Changing a minibinder against hypoxanthine phosphoribosyltransferase

Our target is hypoxanthine phosphoribosyltransferase from Bacillota: MNANAVGKIIFTAEEIQQKVAETGQIIDADYQGRELVVISVLKGSFYFLADLTRHLTIPLSIDFLSIKAFPDETNKTGVVKFVKDLDLSITGKHVLLVEDVVGTGLTLAYICQHLEAAKPASLKICSLLDNPSERLLTINIDYCCFLMPDQFVVGYGLDYQEKYRNLPYIAAYKREK

The starting binder, our first reference, is: DLRETIRKAIRAVMKAVREDSDEDDDELEEYIILIPDNGKLFAFPFKASYGDIDELEEQMDEIVDEILRQIEEANQ

Here is the predicted structure of the unmutated complex.
């Protein structure tokens, strides 16, 4: 068996928790006096969502989307299919969309279009990681914890073949050819 | 070019339908084709089932032409 080793820790558990707490406190302050619907796209952001929302003192509801993505070989277009849409109505509500990684922006932009069709009072985006070097679209990210390192990473919800999501840190991962 | 990009996206739908469905699954599923152009997202709903794959291949040029026309009109 060729070992696919978890490599160097890029963001420690402590660094992640400190940044998530700081970001949560900023969001909490920004939405004082309002209710918030926090939406996460399964599965990569669920640890981030859980930790982030524990820092919010404002009234909030949580909902999830599940989307199956089918990128082409060039990663310049995409095909998606909704597996699970929202259970809650967001019409007239303040909405925060929580993502694990924003790269090309294709799926994120489509999710934003989908959510905007329900006419929320506002929609903002919070990402754990941002990789603007992959961007294909003009997108505004309102809250961002870290820039994506120049390596493939796993942990804190990020996976390789559905593994390593439960690591409490983000580490480099060396993939076999 | 944009025409070839659209063609590749439609072929990705065909691959998605094959991976998502069994050969005897006739139920229509809705896929969303995502095409970036000039920093904007163009999203096209596309209903397909496994049984449609052969027709999609036959109608490829017509479908590509229609999507391209919509994108070019939106960019004017």
């Amino acid at each position: 068996m060729n070992a696919n080793a978890v490599g160097k820790i890029i963001f420690t558990a402590e660094e992640i928790q400190q940044k998530v707490a700081e970001t949560g406190q900023i969001i909490d302050a920004d939405y004082q006096g309002r209710e918030l619907v926090v939406i996460s796209v399964l599965k990569g952001s669920f640890y981030f969502l859980a930790d982030l929302t524990r820092h919010l003192t404002i009234p909030l509801s949580i909902d999830f989307l599940s989307i199956k993505a089918f990128p082409d070989e060039t990663n310049k277009t995409g095909v998606v299919k909704f597996v699970k849409d929202l259970d809650l109505s967001i019409t007239g509500k303040h909405v925060l969309l929580v993502e694990d990684v924003v790269g090309t922006g294709l799926t994120l932009a489509y999710i934003c279009q989908h959510l905007e069709a329900a006419k929320p009072a506002s929609l903002k985006i919070c990402s754990l990681l941002d990789n603007p070097s992959e961007r294909l679209l003009t997108i505004n990210i309102d809250y961002c914890c870290f820039l994506m390192p120049d390596q493939f990473v796993v942990g804190y919800g990020l996976d390789y073949q559905e593994k390593y999501r439960n690591l409490p840190y983000i580490a480099a991962y060396k993939r076999e050819k | 070019d944009l025409r070839e990009t659209i063609r590749k996206a439609i072929r990705a739908v065909m691959k998605a339908v094959r991976e998502d469905s069994d050969e005897d699954d006739d139920e229509l599923e809705e896929y969303i084709i995502l095409i970036p152009d000039n920093g904007k997202l163009f999203a096209f709903p596309f209903k397909a089932s496994y049984g449609d794959i052969d027709e999609l291949e036959e109608q490829m040029d017509e479908i590509v032409d229609e999507i391209l026309r919509q994108i070019e009109e939106a960019n004017q």

Every structure and outcome here is a computed prediction, and no affinity has been measured.

1. We begin with T5L and I32T. In the binder's first helix, T5 grazes target T77. On its first strand, I32 pairs backbones with target V80 and rests against V80 and Y110. The modelled interaction gets stronger, and this becomes the reference. L5 packs against target K76 and T77, while T32 keeps the backbone pairing and hydrogen bonds to Y110. Either the larger greasy side chain or the new hydroxyl could be responsible.

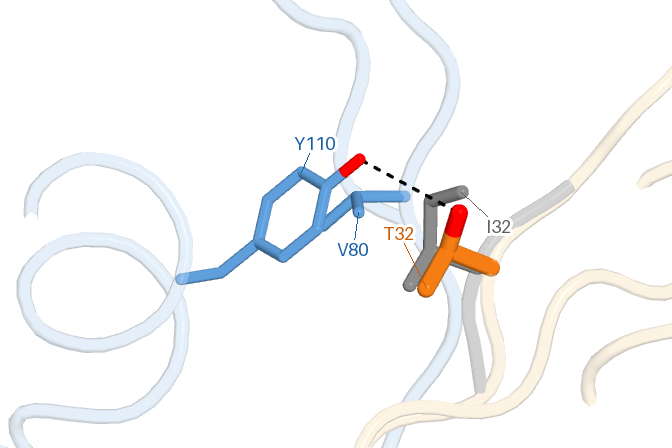
I32T beside target V80 and Y110, with the old side chain gray, the new one orange and target residues blue. Only one of the repeated predictions is pictured each time, with dashes for its possible hydrogen bonds; a bond that most other predictions lack is treated as absent in the text.

2. Next come K8R and D20E, both in the first helix. K8 touches target D72 and T74, and D20 forms salt bridges with target K68 and K81. In silico the result is about level, so the reference stays. R8 has the same partners, and E20 keeps the bridges while packing against K68 and F70. Both changes preserve charge, which may be why little moves.

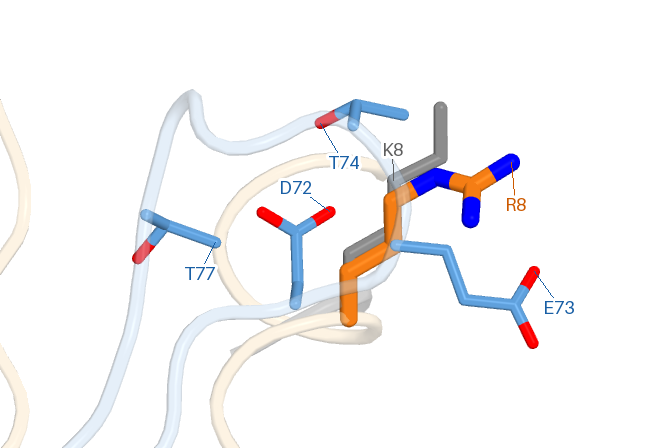
K8R with target D72, E73, T74 and T77.

3. Now D20E is paired with A43P. D20 bridges to the target lysines, and A43, on the second strand, sits against target Y110. Again the modelled interaction is essentially unchanged, and we keep the reference. E20 holds its bridges and reaches target F70, and P43 still meets Y110. Proline often disturbs strands, but seems tolerated here.

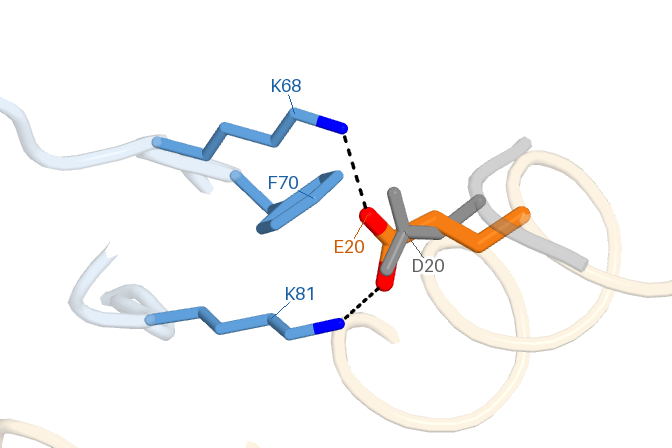
D20E with target K68, F70 and K81.

4. This variant combines K8R and D20E with Y31F and A48L. Y31, on the first strand, lies against target V79 and K81, while A48, on the second, has no lasting target contact. It outperforms the reference in silico, and all four changes carry forward. F31 adds contact with target F70, although E20 bridges only to K68 and T32 loses its hydrogen bond to Y110. Since K8R and D20E were neutral together, we might suspect closer aromatic packing by F31, or an indirect effect of L48, which stays off the target.

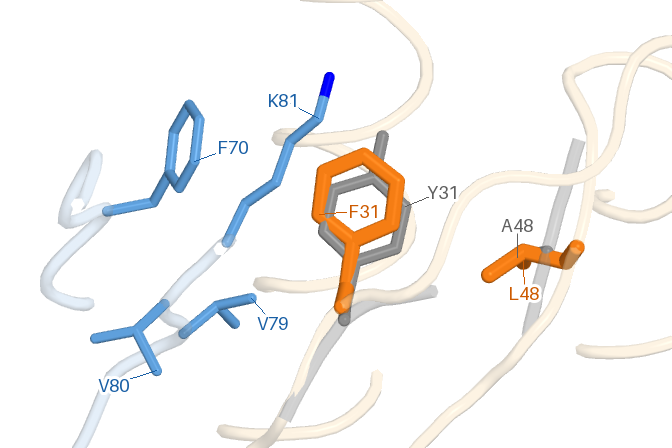
Y31F and A48L, with target F70, V79, V80 and K81.

5. Consider A16V and E30L. The helix residue A16 packs against target F70, and the strand residue E30 only brushes target V80 and K81. The modelled interaction gets weaker, and we drop both changes. V16 still touches F70 and L30 hardly meets the target, but binder E20 no longer packs against K68 or F70. Perhaps branched valine crowds a spot that suits alanine, though removing an acid near K81 could also matter.

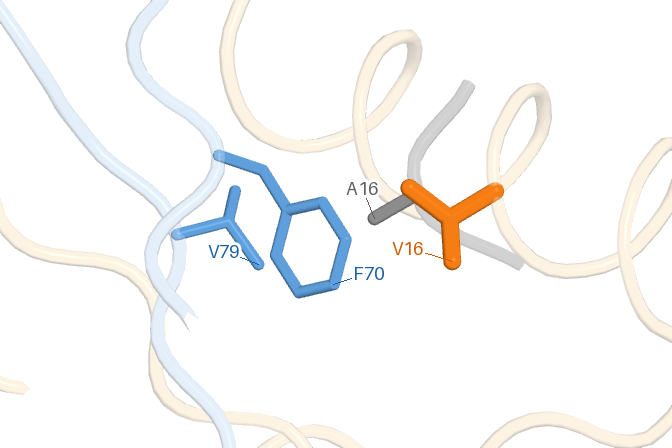
A16V with target F70 and V79.

6. Here we make E20T, L34V and L41Q. E20 bridges to target K68. L34, on the first strand, packs against target V80, L106 and Y110, and L41, on the second, against A109, Y110 and L137. This variant underperforms in silico and is set aside. T20 has no salt bridge, V34 no longer reaches V80, and Q41 gives up Y110 while hydrogen bonding to the L106 backbone. That bond probably cannot repay the lost charge pairing and hydrophobic cover.

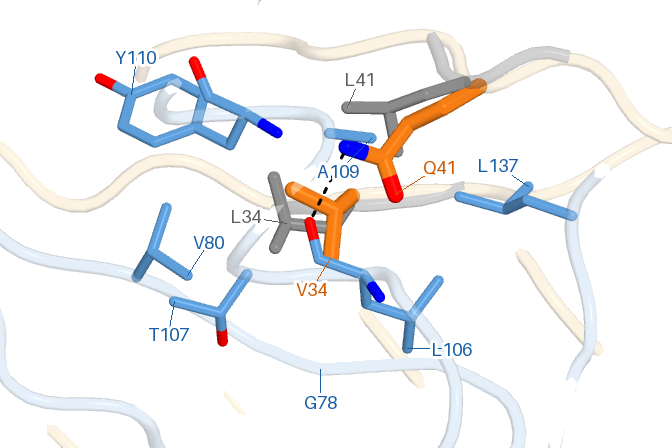
L34V and L41Q with target G78, V80, L106, T107, A109, Y110 and L137.

7. Take A12H with F31D. The helix residue A12 is only just in touch with target F70, D72 and V79, while F31 packs against F70, V79 and K81. The modelled interaction is far weaker, so the reference stands. The binder adopts a different pose, with H12 against target T104 and E134 and D31 making no lasting contact. Replacing a ring with a small acid on a largely greasy surface is a plausible cause, as is the extra bulk at 12.

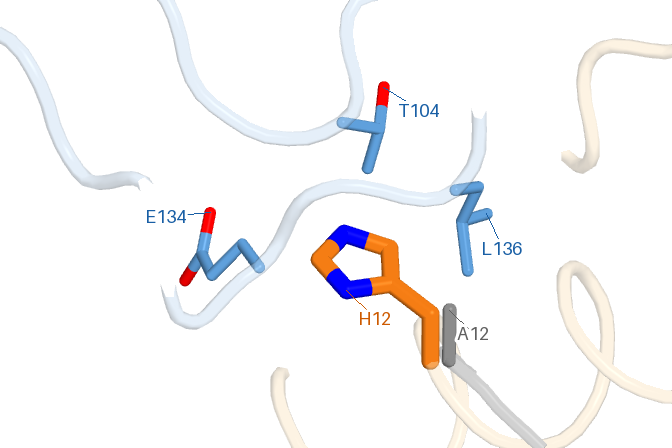
A12H with target T104, E134 and L136, with the two binders superimposed.

8. We stay on the first strand for F31I and I33R. F31 covers target F70, V79 and K81, and I33 skims G78 and V79. The variant falls far below the reference in silico and is dropped. No reliable pose emerges, so there are no new contacts to read. Isoleucine may be a poor substitute for a flat ring, or arginine may put a charge where the binder needs nonpolar packing.

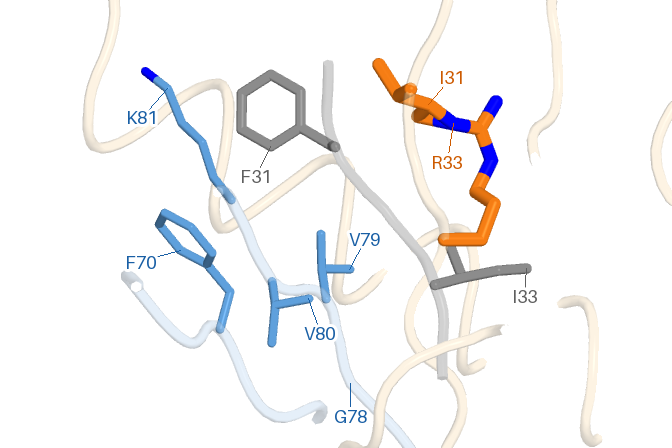
F31I and I33R in an overlay with target F70, G78, V79, V80 and K81.

9. The changes now are A9G, E20A, E29V and P36S. In the helix, A9 touches target T77 and E20 bridges to K68. On the strand, E29 bridges to target K81 and P36 rests on L106 and L136. Their combination weakens the modelled interaction, and we keep none of them. G9 barely reaches the target, and A20 and V29 lose contact. S36 pairs backbones with target K76 instead of covering the leucines, and binder G39 loses its backbone bond to target T138. The cost is plausibly shared between lost salt bridges and lost packing.

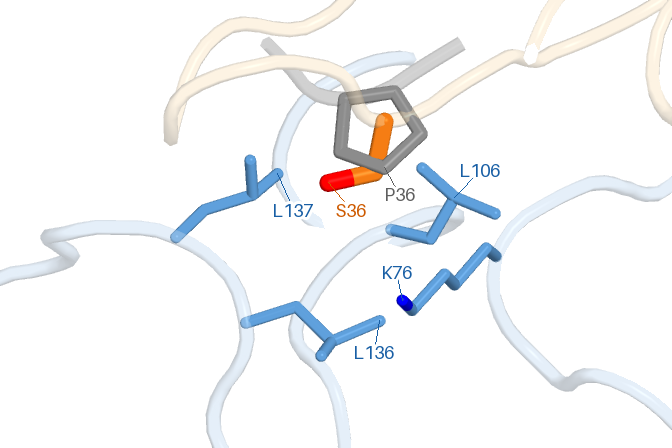
P36S with target K76, L106, L136 and L137.

10. Next are F31V, L34M and P36K, all on the first strand. F31 lies on the target patch around V79, L34 against V80, L106 and Y110, and P36 against L106 and L136. This one underperforms badly in silico and is discarded. The prediction cannot place the binder with confidence. A smaller residue at 31, a more flexible one at 34 and a charge beside the target leucines could each undermine the fit.

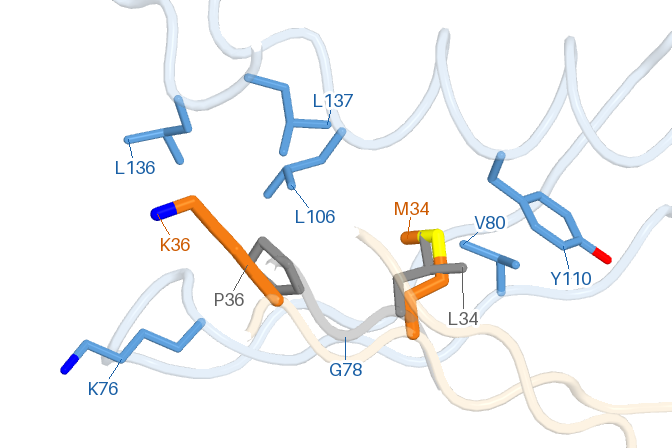
L34M and P36K with target K76, G78, V80, L106, Y110, L136 and L137.

11. We turn to I33R, P36D and A43N. I33 lightly touches target G78 and V79, P36 meets L106 and L136, and A43 meets Y110. The modelled interaction gets much weaker, leaving the reference in place. There is no dependable pose. All three changes make nonpolar positions polar or charged, and burying such groups without partners is likely to be costly.

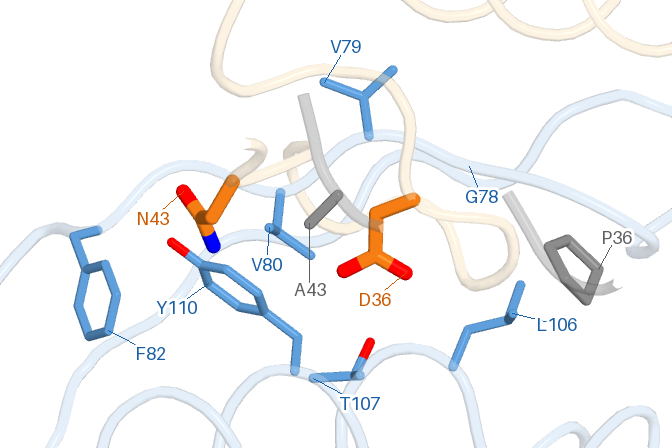
A43N and P36D in an overlay with target G78, V79, V80, F82, L106, T107 and Y110.

12. This variant carries V13L, L28K and F31Y. The helix residue V13 packs against target V79, the loop residue L28 has no steady target contact, and F31 touches F70, V79 and K81. We get a stronger modelled interaction and a new reference. L13 stays on V79, K28 stays off the target, and Y31 keeps V79 and K81 but not F70. Binder A12 now packs against target D72, and L41 against Q113. Leucine may fill the space better and favor the helix, but the contacts do not single out a cause. Notice that both directions of the F and Y exchange at 31 have accompanied gains.

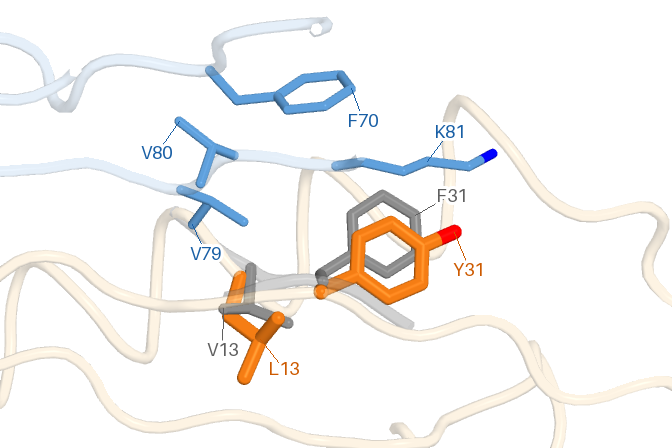
F31Y and V13L with target F70, V79, V80 and K81.

13. Now we try L5Y, R8Q, Y31E and L34Y. In the helix, L5 touches target K76 and T77, and R8 touches T74. On the strand, Y31 meets target V79 and K81, and L34 meets V80, L106 and Y110. In silico this is far worse, and the reference holds. The binder's placement becomes uncertain. As in variant 7, an acid replaces the ring at 31, and tyrosine may also be too large for position 34.

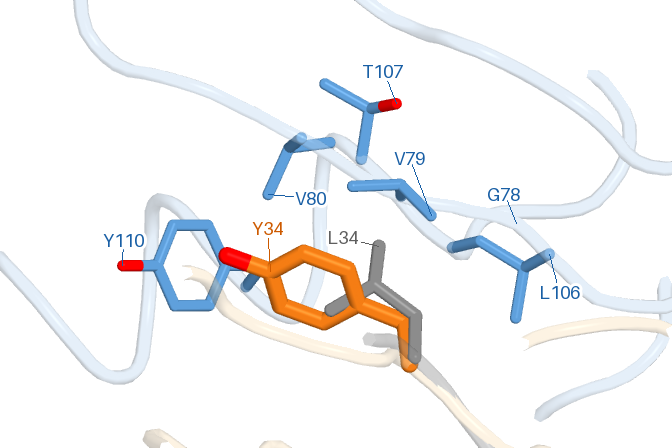
L34Y in an overlay with target G78, V79, V80, L106, T107 and Y110.

14. Three neighbors change together in T32W, I33N and L34Y. T32 pairs backbones with target V80 and again hydrogen bonds to Y110, I33 grazes G78 and V79, and L34 bonds through its backbone to T77 and G78. The modelled interaction weakens sharply, so we pass over this variant. It yields no trustworthy pose. Two large rings flanking asparagine, a poor strand former, may keep the binder strand from lying along the target's.

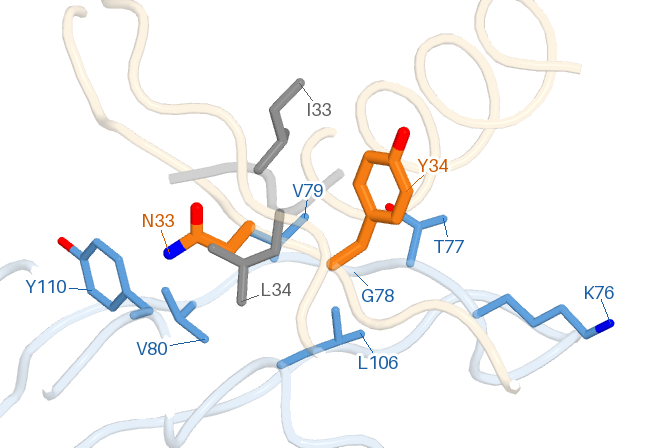
L34Y and I33N in an overlay with target K76, T77, G78, V79, V80, L106 and Y110.

15. Here T32W comes with L13M and L34T. L13 touches target V79, T32 contacts V80 and Y110, and L34 packs against V80, L106 and Y110. The variant underperforms in silico and is not kept. M13 and W32 retain their partners, so tryptophan alone is unlikely to explain the lost pose in variant 14. T34 keeps the backbone bonds and adds a bond to G78, but packs only against L106, and binder A43 leaves Y110. Reduced hydrophobic cover is the likeliest reason.

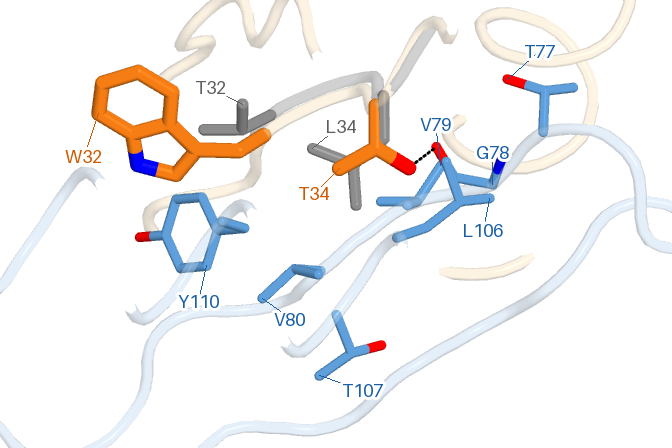
L34T and T32W with target T77, G78, V79, V80, L106, T107 and Y110.

16. Consider A12K, L13F and I33M. A12 rests against target D72, L13 against V79, and I33 just brushes G78 and V79. The modelled interaction gets far weaker, and the reference remains. K12 touches D72 without a salt bridge, F13 reaches F70 as well as V79, and M33 packs against V79. Meanwhile, binder L5, R8 and A9 lose target K76, T74 and T77, respectively. The added bulk may lever the helix away from that target loop.

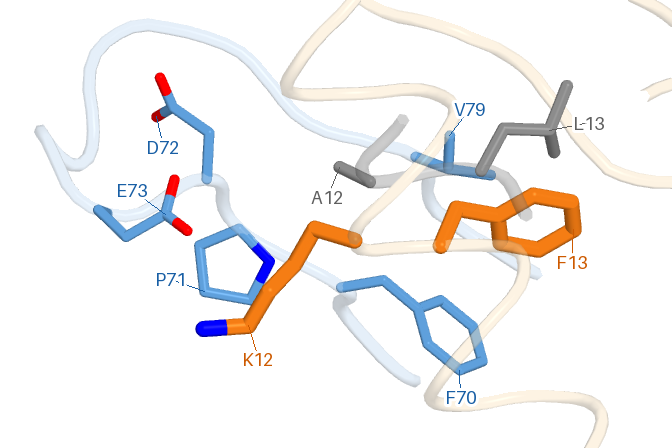
A12K and L13F with target F70, P71, D72, E73 and V79.

The best design overall is variant 12, which far outperforms the start in silico and has a confidently predicted interface. It carries T5L, K8R, V13L, D20E, L28K, I32T and A48L, with position 31 back at tyrosine: DLRELIRRAIRALMKAVREESDEDDDEKEEYTILIPDNGKLFAFPFKLSYGDIDELEEQMDEIVDEILRQIEEANQ

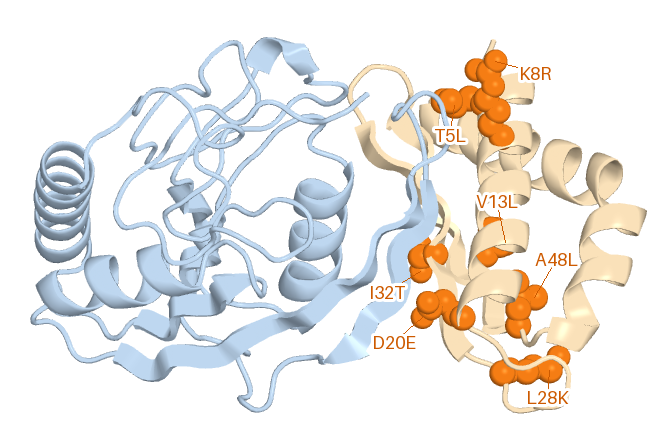
The final complex, with the target pale blue, the binder pale orange and side chains that differ from the start as orange spheres.

So what does this target want? The predictions favor a binder strand whose positions 32 and 34 pair backbones with target V80 and G78. They favor an aromatic ring, F or Y, at 31 over target V79 and K81. Leucines at 34 and 41 and proline at 36 cover the hydrophobic surface around target L106, Y110, L136 and L137. Threonine at 32 and alanine at 43 suit Y110, and G39 bonds to the backbone of target T138.

Along the binder helix, they favor leucine at 5 and 13, against the target's K76 and T77 and its V79, with small alanines at 9, 12 and 16. Acids at 20 and 29 answer target K68 and K81.

The predictions disfavor losing the ring at 31 or those acids, adding bulk at 12, and replacing L34 or P36. Isoleucine is also best kept at 33, where every replacement accompanies a large predicted loss despite its light target contact. Because changes always came in groups, these are patterns across variants, and no single change has been tested alone.